Edits to a nanobody modelled against a Roseobacteraceae Hpt domain

A histidine, the residue for which histidine phosphotransfer (Hpt) domains are named, lay in the largely helical site considered here, along with acidic and hydrophobic side chains. The target was an Hpt domain-containing protein from Roseobacteraceae, and the binder was a nanobody. All structures and changes in binding were computed, and none was checked by experiment.

Target sequence: MCRQISRSPLQRLLVAIGGGRDDLDELRSEYLSMAPELVQRLIGAHARGDLETLRITAHELKYNARDFGAEDLADLCEALERRARQGADIDRGELDKIAAAEENARVLLARLDLSDV

Starting nanobody: QVQLQESGGGLVQPGGSLRLSCAASGSIFRIYAMGWYRQTPGNQRELVATIYSSGTTNYADSLKGRFTISRENAENTVYLQMNSLKPEDTAIYYCKYLARHDEGYMTTYWGQGTQVTVSS

Structure prediction before any mutation:
């Protein structure tokens, strides 16, 4: 499956912050640091059966991923958030997909030339 | 609802100092950048200084050395120390926060502005 960073959300974010590419680069750096930590929190919460932490963490990662155009990751997080809210059983495979999508998005976003946004 | 409250503006003689502060309240999940801009009549707002969550600072070239931006992490407060003030620094000073709302969206918040007047 092809995984890529959508440019449209980044363009909206750049407009919202006033067009400063230095600001966008700082926001990217914050995302790249935070996203792997959120994935580890999801894994820990699942292992403990802590659905509330799972839901909140999925919610947070979803919006961060959307801001940076990691649409596949965002969609997976939205589905996880919905299942956790409904009290549904969540298997480890769903978290493994999120972890893989986060790693892929992280690599692509780190390489992205922000001058092209 | 997010609100930014500026304080510290006023009238000062040339060569004097002022310290501006701006505090944020309301539904803010995370603050990514805090900054100061200024505006004179007939002109667009211009950057004065920005401080990022990383601690990185950025200053307008013309103001380097006279103004210092700093933050108080525990109180969501940004400061601008303005030294060696000149009549040309007379302007409305606005704080700007770049932040994620509790509902998840990223946005920019602006204060209402505080007048700084430097005159003899």
């Amino acid at each position: 499956m092809c995984r890529q960073i959508s440019r449209s959300p980044l363009q909206r974010l750049l407009v919202a912050i006033g067009g400063g590419r230095d600001d966008l680069d700082e926001l990217r750096s914050e995302y790249l640091s935070m996203a792997p930590e959120l994935v580890q929190r999801l894994i820990g919460a699942h292992a403990r059966g802590d659905l509330e932490t799972l839901r909140i963490t999925a919610h947070e990662l979803k919006y961060n991923a959307r801001d940076f155009g990691a649409e596949d990751l965002a969609d997976l997080c939205e589905a996880l958030e919905r299942r956790a809210r409904q009290g549904a059983d969540i298997d480890r495979g769903e978290l493994d997909k999120i972890a893989a999508a986060e790693e892929n998005a992280r690599v692509l976003l780190a390489r992205l030339d922000l001058s092209d946004v | 609802q997010v609100q930014l409250q500026e304080s510290g503006g006023g009238l000062v003689q040339p060569g004097g100092s002022l310290r501006l502060s701006c505090a944020a309240s309301g539904s803010i999940f995370r603050i990514y950048a805090m900054g100061w801009y200024r505006q004179t009549p007939g002109n667009q707002r211009e950057l004065v200084a920005t401080i990022y969550s990383s601690g990185t600072t950025n200053y307008a070239d013309s103001l380097k050395g006279r103004f210092t931006i700093s933050r108080e992490n525990a109180e969501n407060t940004v400061y601008l120390q303005m030294n060696s003030l000149k009549p040309e620094d007379t302007a409305i000073y606005y704080c700007k926060y770049l932040a994620r709302h509790d509902e998840g969206y990223m946005t920019t918040y602006w204060g209402q502005g505080t007048q700084v007047t430097v005159s003899s």

Numbering ran sequentially along each chain, not by an antibody scheme. Each candidate was made by editing the best nanobody so far, called the parent, in its binding loops: CDR1 (edited positions 29–33), CDR2 (52–58) and CDR3 (98–108).

The first candidate combined p.Arg30Tyr and p.Leu98Gly. Binder Arg30 had formed salt bridges with target Glu30 and Glu60, while Leu98 had rested against target Ile17 and Leu27. Predicted affinity fell, and the starting design remained the parent. No reliable pose emerged, but losing either a complementary charge or a hydrophobic side chain could have been responsible.

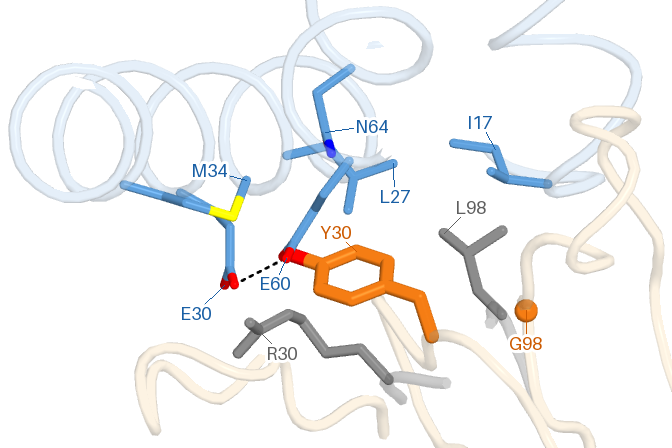
The edits p.Arg30Tyr and p.Leu98Gly, with old side chains gray, new ones orange, and target Ile17, Leu27, Glu30 and Glu60 blue. In every panel, a dashed line is a polar contact in that particular model; the text goes by what most predictions agree on, which may be fewer bonds.

Next came p.Tyr52Ile and p.Gly104Ile. The tyrosine had hydrogen-bonded to target Asp23 and leaned on Glu26; the glycine had grazed target Tyr63. The modelled interface improved, and this candidate became the parent. Ile52 lay against target Asp23 and Glu26, whereas Ile104 found no lasting partner. The nanobody shifted: its Tyr32 gained target Leu13 and a hydrogen bond to Asp67, its Arg30 traded target Glu60 for Asn64, and its Leu98 left target Ile17 and Leu27. A smaller residue at 52 may have allowed this reseating, although neither edit was tested alone.

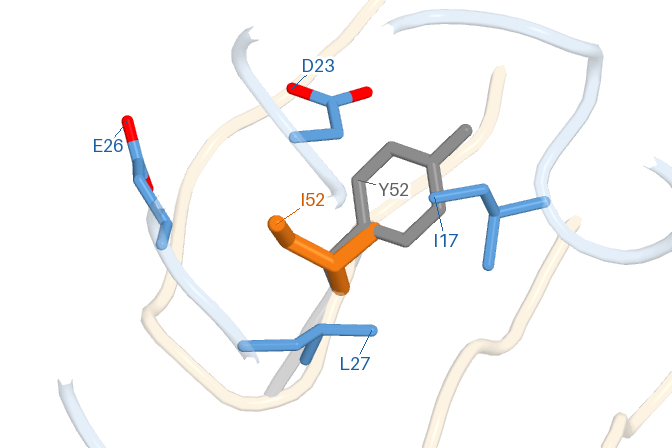
The edit p.Tyr52Ile near target Ile17, Asp23, Glu26 and Leu27, with the earlier binder laid onto the new pose.

The edits p.His101Leu, p.Asp102Glu and p.Ile104Gly changed CDR3 residues that had lacked persistent target contacts. Their predicted effect was positive, and all were carried forward. Only Glu102 engaged the target, through a hydrogen bond to His59. Its extra methylene plausibly gave the carboxylate the necessary reach, though Leu101 or the restored glycine could also have helped the loop settle.

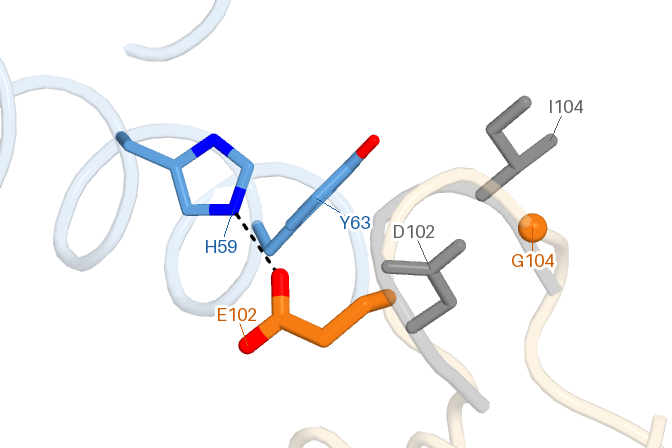
The edits p.Asp102Glu and p.Ile104Gly beside target His59 and Tyr63.

The fourth candidate carried p.Tyr32Val and p.Ser53Asn. Tyr32 had nestled among target Leu13, Leu27, Asp67 and Phe68, and Ser53 had hydrogen-bonded to target Glu30. The modelled interaction became much weaker, so the parent stayed. Val32 reached only target Leu27, and Asn53 made no stable contact. The pose moved, creating contacts with target Ile17 and Gly18 but pulling binder Phe29 off target Glu60 and Tyr63. Valine probably could not span the surface that the ring had covered.

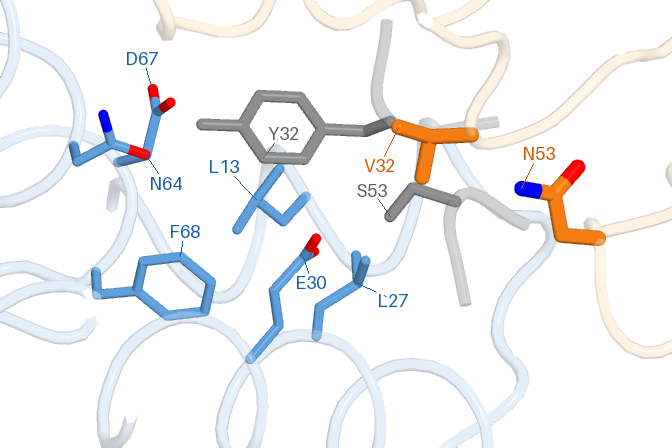
The edits p.Tyr32Val and p.Ser53Asn with target Leu13, Leu27, Glu30, Asp67 and Phe68.

Another candidate joined p.Phe29Tyr, p.Tyr32Ile and p.Glu102Lys. Phe29 had lain across target His59, Glu60 and Tyr63, while Tyr32 and Glu102 had hydrogen-bonded to target Asp67 and His59, respectively. Predicted affinity fell sharply, and the edits were dropped. Ile32 retained only target Leu27, Tyr29 merely brushed target Glu60, and Lys102 lost the histidine. The resemblance to valine suggested that hydrophobicity alone could not replace tyrosine at 32.

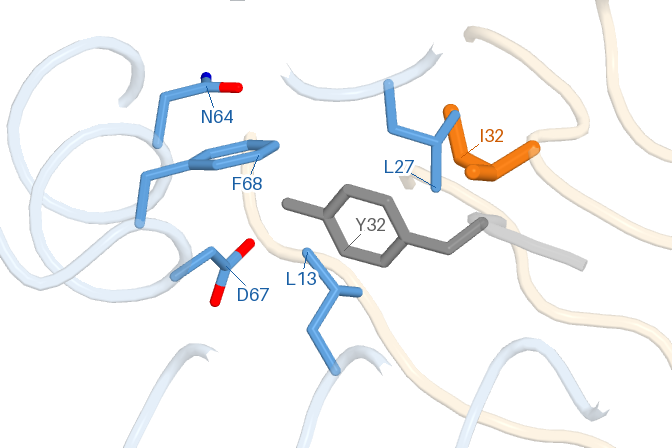
The edit p.Tyr32Ile among target Leu13, Leu27, Asp67 and Phe68.

The edits p.Ser54Tyr, p.Asn58Arg and p.Leu98Ile followed. Ser54 had hydrogen-bonded to target Glu26 and, through its backbone, Glu30; Asn58 had bonded to target Asp23; and Leu98 had covered target Leu13 and Ala16. The set was predicted to be very harmful and was discarded. Tyr54 met target Glu30, Arg58 formed a salt bridge with Asp23, and Ile98 touched target Ala16 and Ile17. However, binder Tyr32 lost target Leu13 and Phe68, and Phe29 lost target Tyr63, which perhaps outweighed the new charge pair.

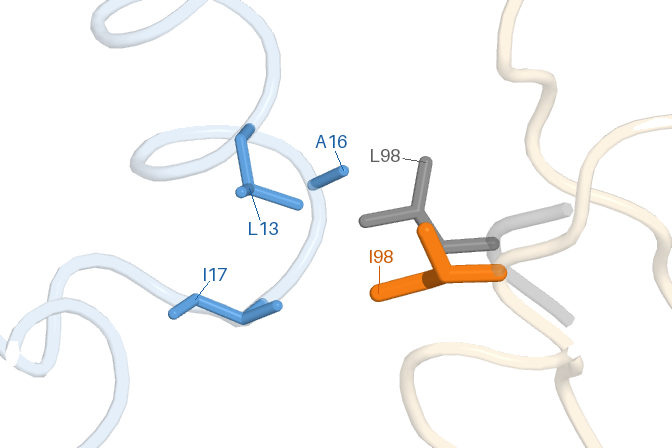
The edit p.Leu98Ile beside target Leu13, Ala16 and Ile17.

In the seventh candidate, p.Glu103Asp and p.Thr108Leu altered residues that had only skimmed the target, the former at His59 and Tyr63 and the latter at Ala16. The modelled interface deteriorated markedly, and the parent was retained. Asp103 had no consistent partner, Leu108 remained marginal, and binder Tyr32 lost target Leu27. These small differences did not explain so large an effect.

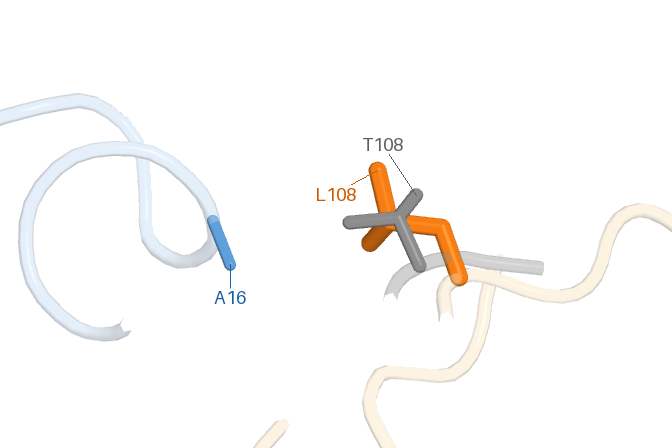
The edit p.Thr108Leu next to target Ala16.

The pair p.Tyr32Leu and p.Arg100Tyr replaced partners of target Asp67. Tyr32 had hydrogen-bonded to it, while Arg100 had formed a salt bridge with it and rested on target Tyr63. The predicted effect was strongly negative, and neither edit was kept. The complex could not be modelled with confidence. Removing the hydroxyl and the positive charge together may have left the aspartate poorly matched.

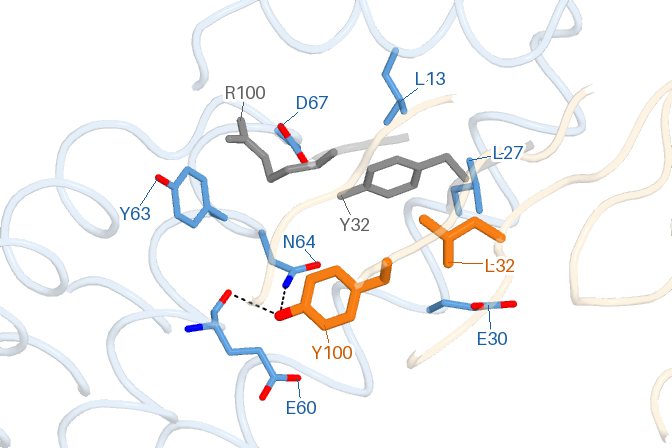
The edits p.Tyr32Leu and p.Arg100Tyr with target Leu13, Leu27, Tyr63 and Asp67.

The next candidate combined p.Ile52Asn and p.Glu103Met. Ile52 had sat against target Asp23, Glu26 and Leu27, with Glu103 at the fringe near target His59 and Tyr63. Predicted affinity dropped steeply, leaving the parent unchanged. No dependable pose was found, but polar asparagine was presumably a poor match for the target leucine and the carbon portions of the neighbouring acids.

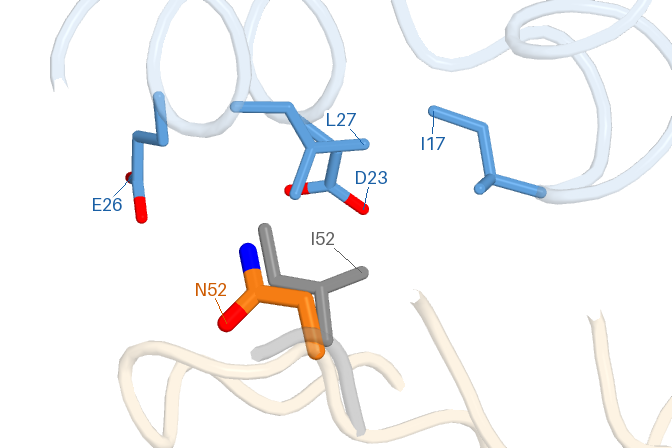
The edit p.Ile52Asn laid onto the parent's pose, near target Ile17, Asp23, Glu26 and Leu27.

With p.Ser53Asp and p.Thr108Asn, the serine bonded to target Glu30 and the threonine grazing target Ala16 were replaced. The modelled interaction weakened greatly, and the candidate was set aside. Asn108 stayed peripheral and binder Ser54 gained packing against target Glu26, but Asp53 brought a negative charge close to Glu30. Exchanging a hydrogen bond for repulsion was the likeliest cause.

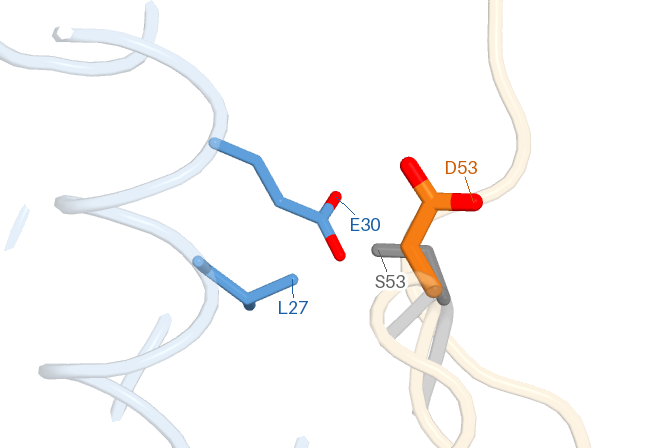
The edit p.Ser53Asp beside target Leu27 and Glu30.

The eleventh candidate introduced p.Ser54Lys and p.Glu103Phe, where serine had bonded to target Glu26 and Glu30 and glutamate had lightly touched target His59 and Tyr63. The pair was predicted to be highly harmful and was not adopted. Its placement on the target was uncertain. Although lysine complemented the nearby acids in charge, it may have been too long, or the phenylalanine may have disturbed CDR3.

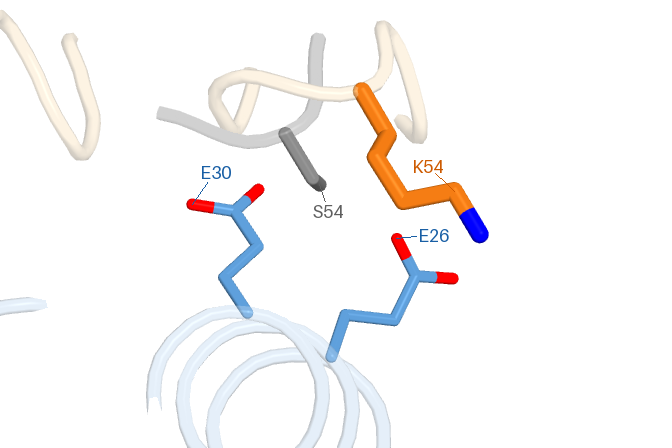
The edit p.Ser54Lys near target Glu26 and Glu30.

The edits p.Phe29Tyr, p.Ser54Thr and p.Glu103Asp were then made together. Phe29 had covered target His59, Glu60 and Tyr63, Ser54 had engaged target Glu26 and Glu30, and Glu103 had been peripheral. Predicted affinity fell, and the parent stood. Thr54 kept a hydrogen bond to Glu26, and the Asp103 backbone bonded to Tyr63. Yet Tyr29 lost Tyr63, binder Tyr32 lost target Leu27, and binder Glu102 released His59, scattered losses that probably exceeded the gains.

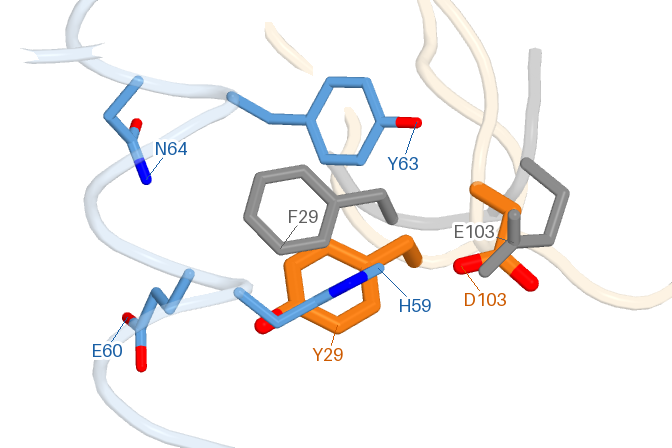
The edits p.Phe29Tyr and p.Glu103Asp with target His59, Glu60, Tyr63 and Asn64.

A further candidate paired p.Ser53Asp with p.Leu98Lys. The serine had bonded to target Glu30, and the leucine had lain on target Leu13 and Ala16. A large negative effect was predicted, and both edits were abandoned. Without a trustworthy pose the cause remained an inference: an acid again faced an acid, and a charge entered a hydrophobic patch.

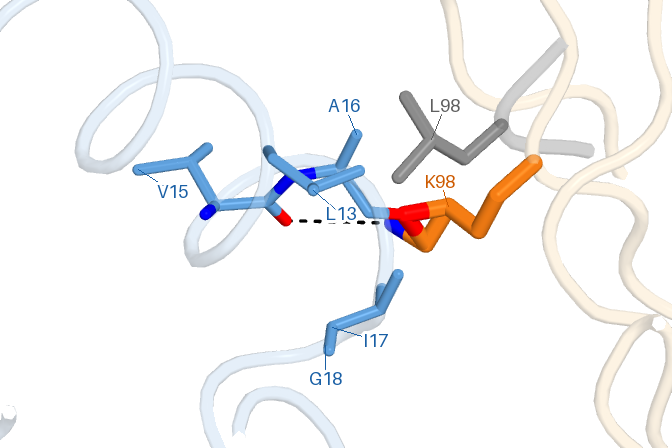
The edit p.Leu98Lys beside target Leu13, Ala16 and Ile17.

The edits p.Phe29Asn and p.Ser54Asp replaced the ring lying on target His59, Glu60 and Tyr63 and the hydroxyl bonded to target Glu26. The modelled interface deteriorated severely, so the parent was kept. No convincing arrangement was obtained. Asparagine probably offered too little packing surface, while aspartate may have been repelled by target Glu26 and Glu30.

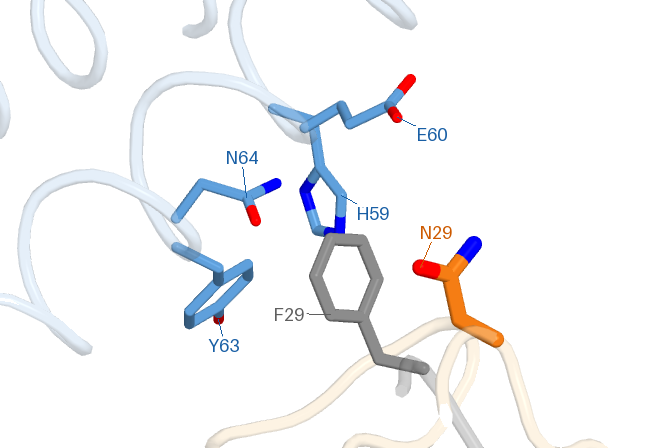
The edit p.Phe29Asn near target His59, Glu60, Tyr63 and Asn64.

Next, p.Asn58Pro and p.Glu103Arg changed the asparagine bonded to target Asp23 and the glutamate bordering target His59 and Tyr63. Predicted affinity was far lower, and the edits went no further. Pro58, which cannot donate a hydrogen bond, lost steady contact, and Arg103 only grazed Tyr63. Binder Phe29, Tyr32 and Glu102 also lost contacts, suggesting a wider loosening.

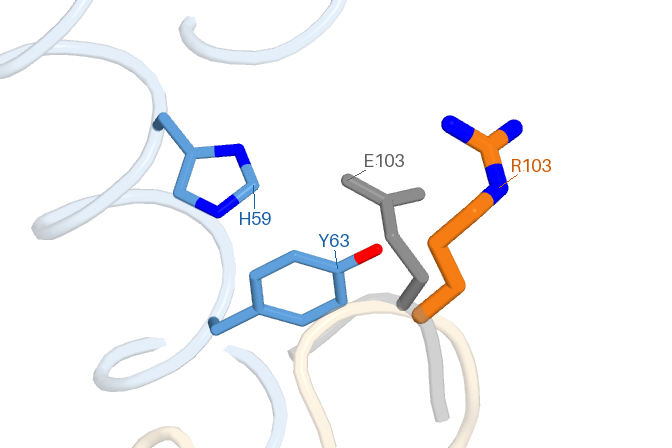
The edit p.Glu103Arg beside target His59 and Tyr63.

The sixteenth candidate carried p.Ala33Gly and p.Ser54Val. Ala33 had scarcely reached target Ile17, whereas Ser54 had hydrogen-bonded to target Glu26 and Glu30. The modelled interaction grew stronger, and both edits were retained. Val54 packed against those glutamates, and Gly33 had no regular contact. Binder Thr50 and Ile52 gained target Gly18 and Ile17, respectively, while Arg100 lost packing on target Asp67 but kept its salt bridge. Compact nonpolar packing at 54, extra room at 33, or both may have let CDR2 settle closer.

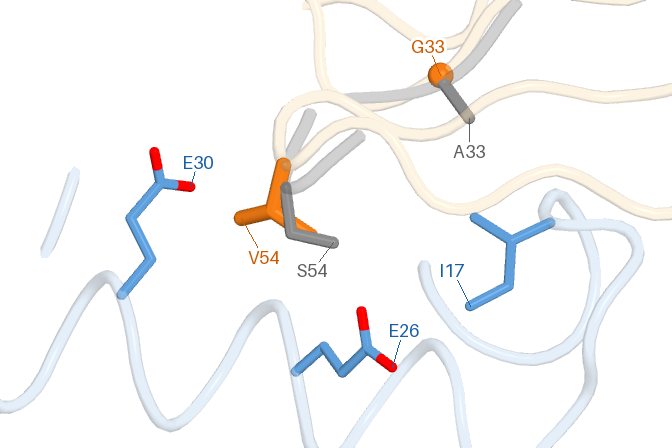
The edits p.Ser54Val and p.Ala33Gly with target Ile17, Glu26 and Glu30.

This candidate was the best overall, differing from the start by p.Ala33Gly, p.Tyr52Ile, p.Ser54Val, p.His101Leu and p.Asp102Glu. It was predicted to bind far better than the starting nanobody, although confidence in its modelled interface was moderate.

Final nanobody: QVQLQESGGGLVQPGGSLRLSCAASGSIFRIYGMGWYRQTPGNQRELVATIISVGTTNYADSLKGRFTISRENAENTVYLQMNSLKPEDTAIYYCKYLARLEEGYMTTYWGQGTQVTVSS

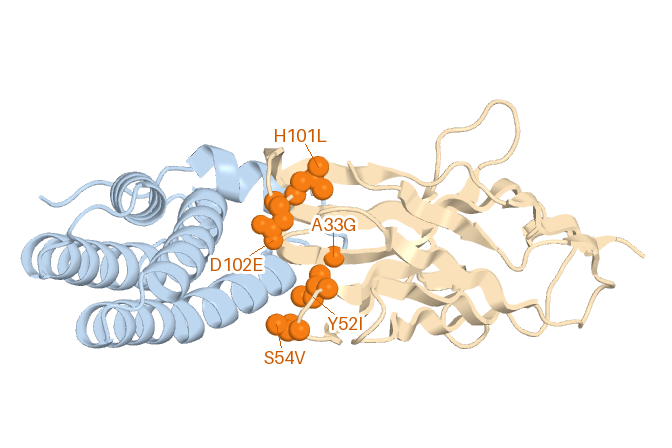
The whole final complex, with the target pale blue, the binder pale orange and side chains differing from the start as orange spheres.

Because edits always came in groups, preferences at single positions remained inferences. The predictions favoured aromatic anchors in CDR1: Phe29 across target His59, Glu60 and Tyr63, and Tyr32 against target Leu13 and Phe68 with a hydrogen bond to Asp67. They also favoured hydrophobic Ile52 by target Ile17 and Leu27, Leu98 by target Leu13 and Ala16, and a compact valine at 54 accompanied by glycine at 33. The preferred polar pairings placed binder Arg30 and Arg100 opposite target Glu60 and Asp67, neutral Ser53 and Asn58 opposite target Glu30 and Asp23, and Glu102 within reach of target His59. The predictions disfavoured candidates with aliphatic residues at 32, tyrosine or asparagine at 29, acids at 53 or 54, bulky residues at 54, or polar replacements at 52 or 98. Every candidate that replaced binder Glu103 also fared worse, for reasons its sparse contacts did not reveal.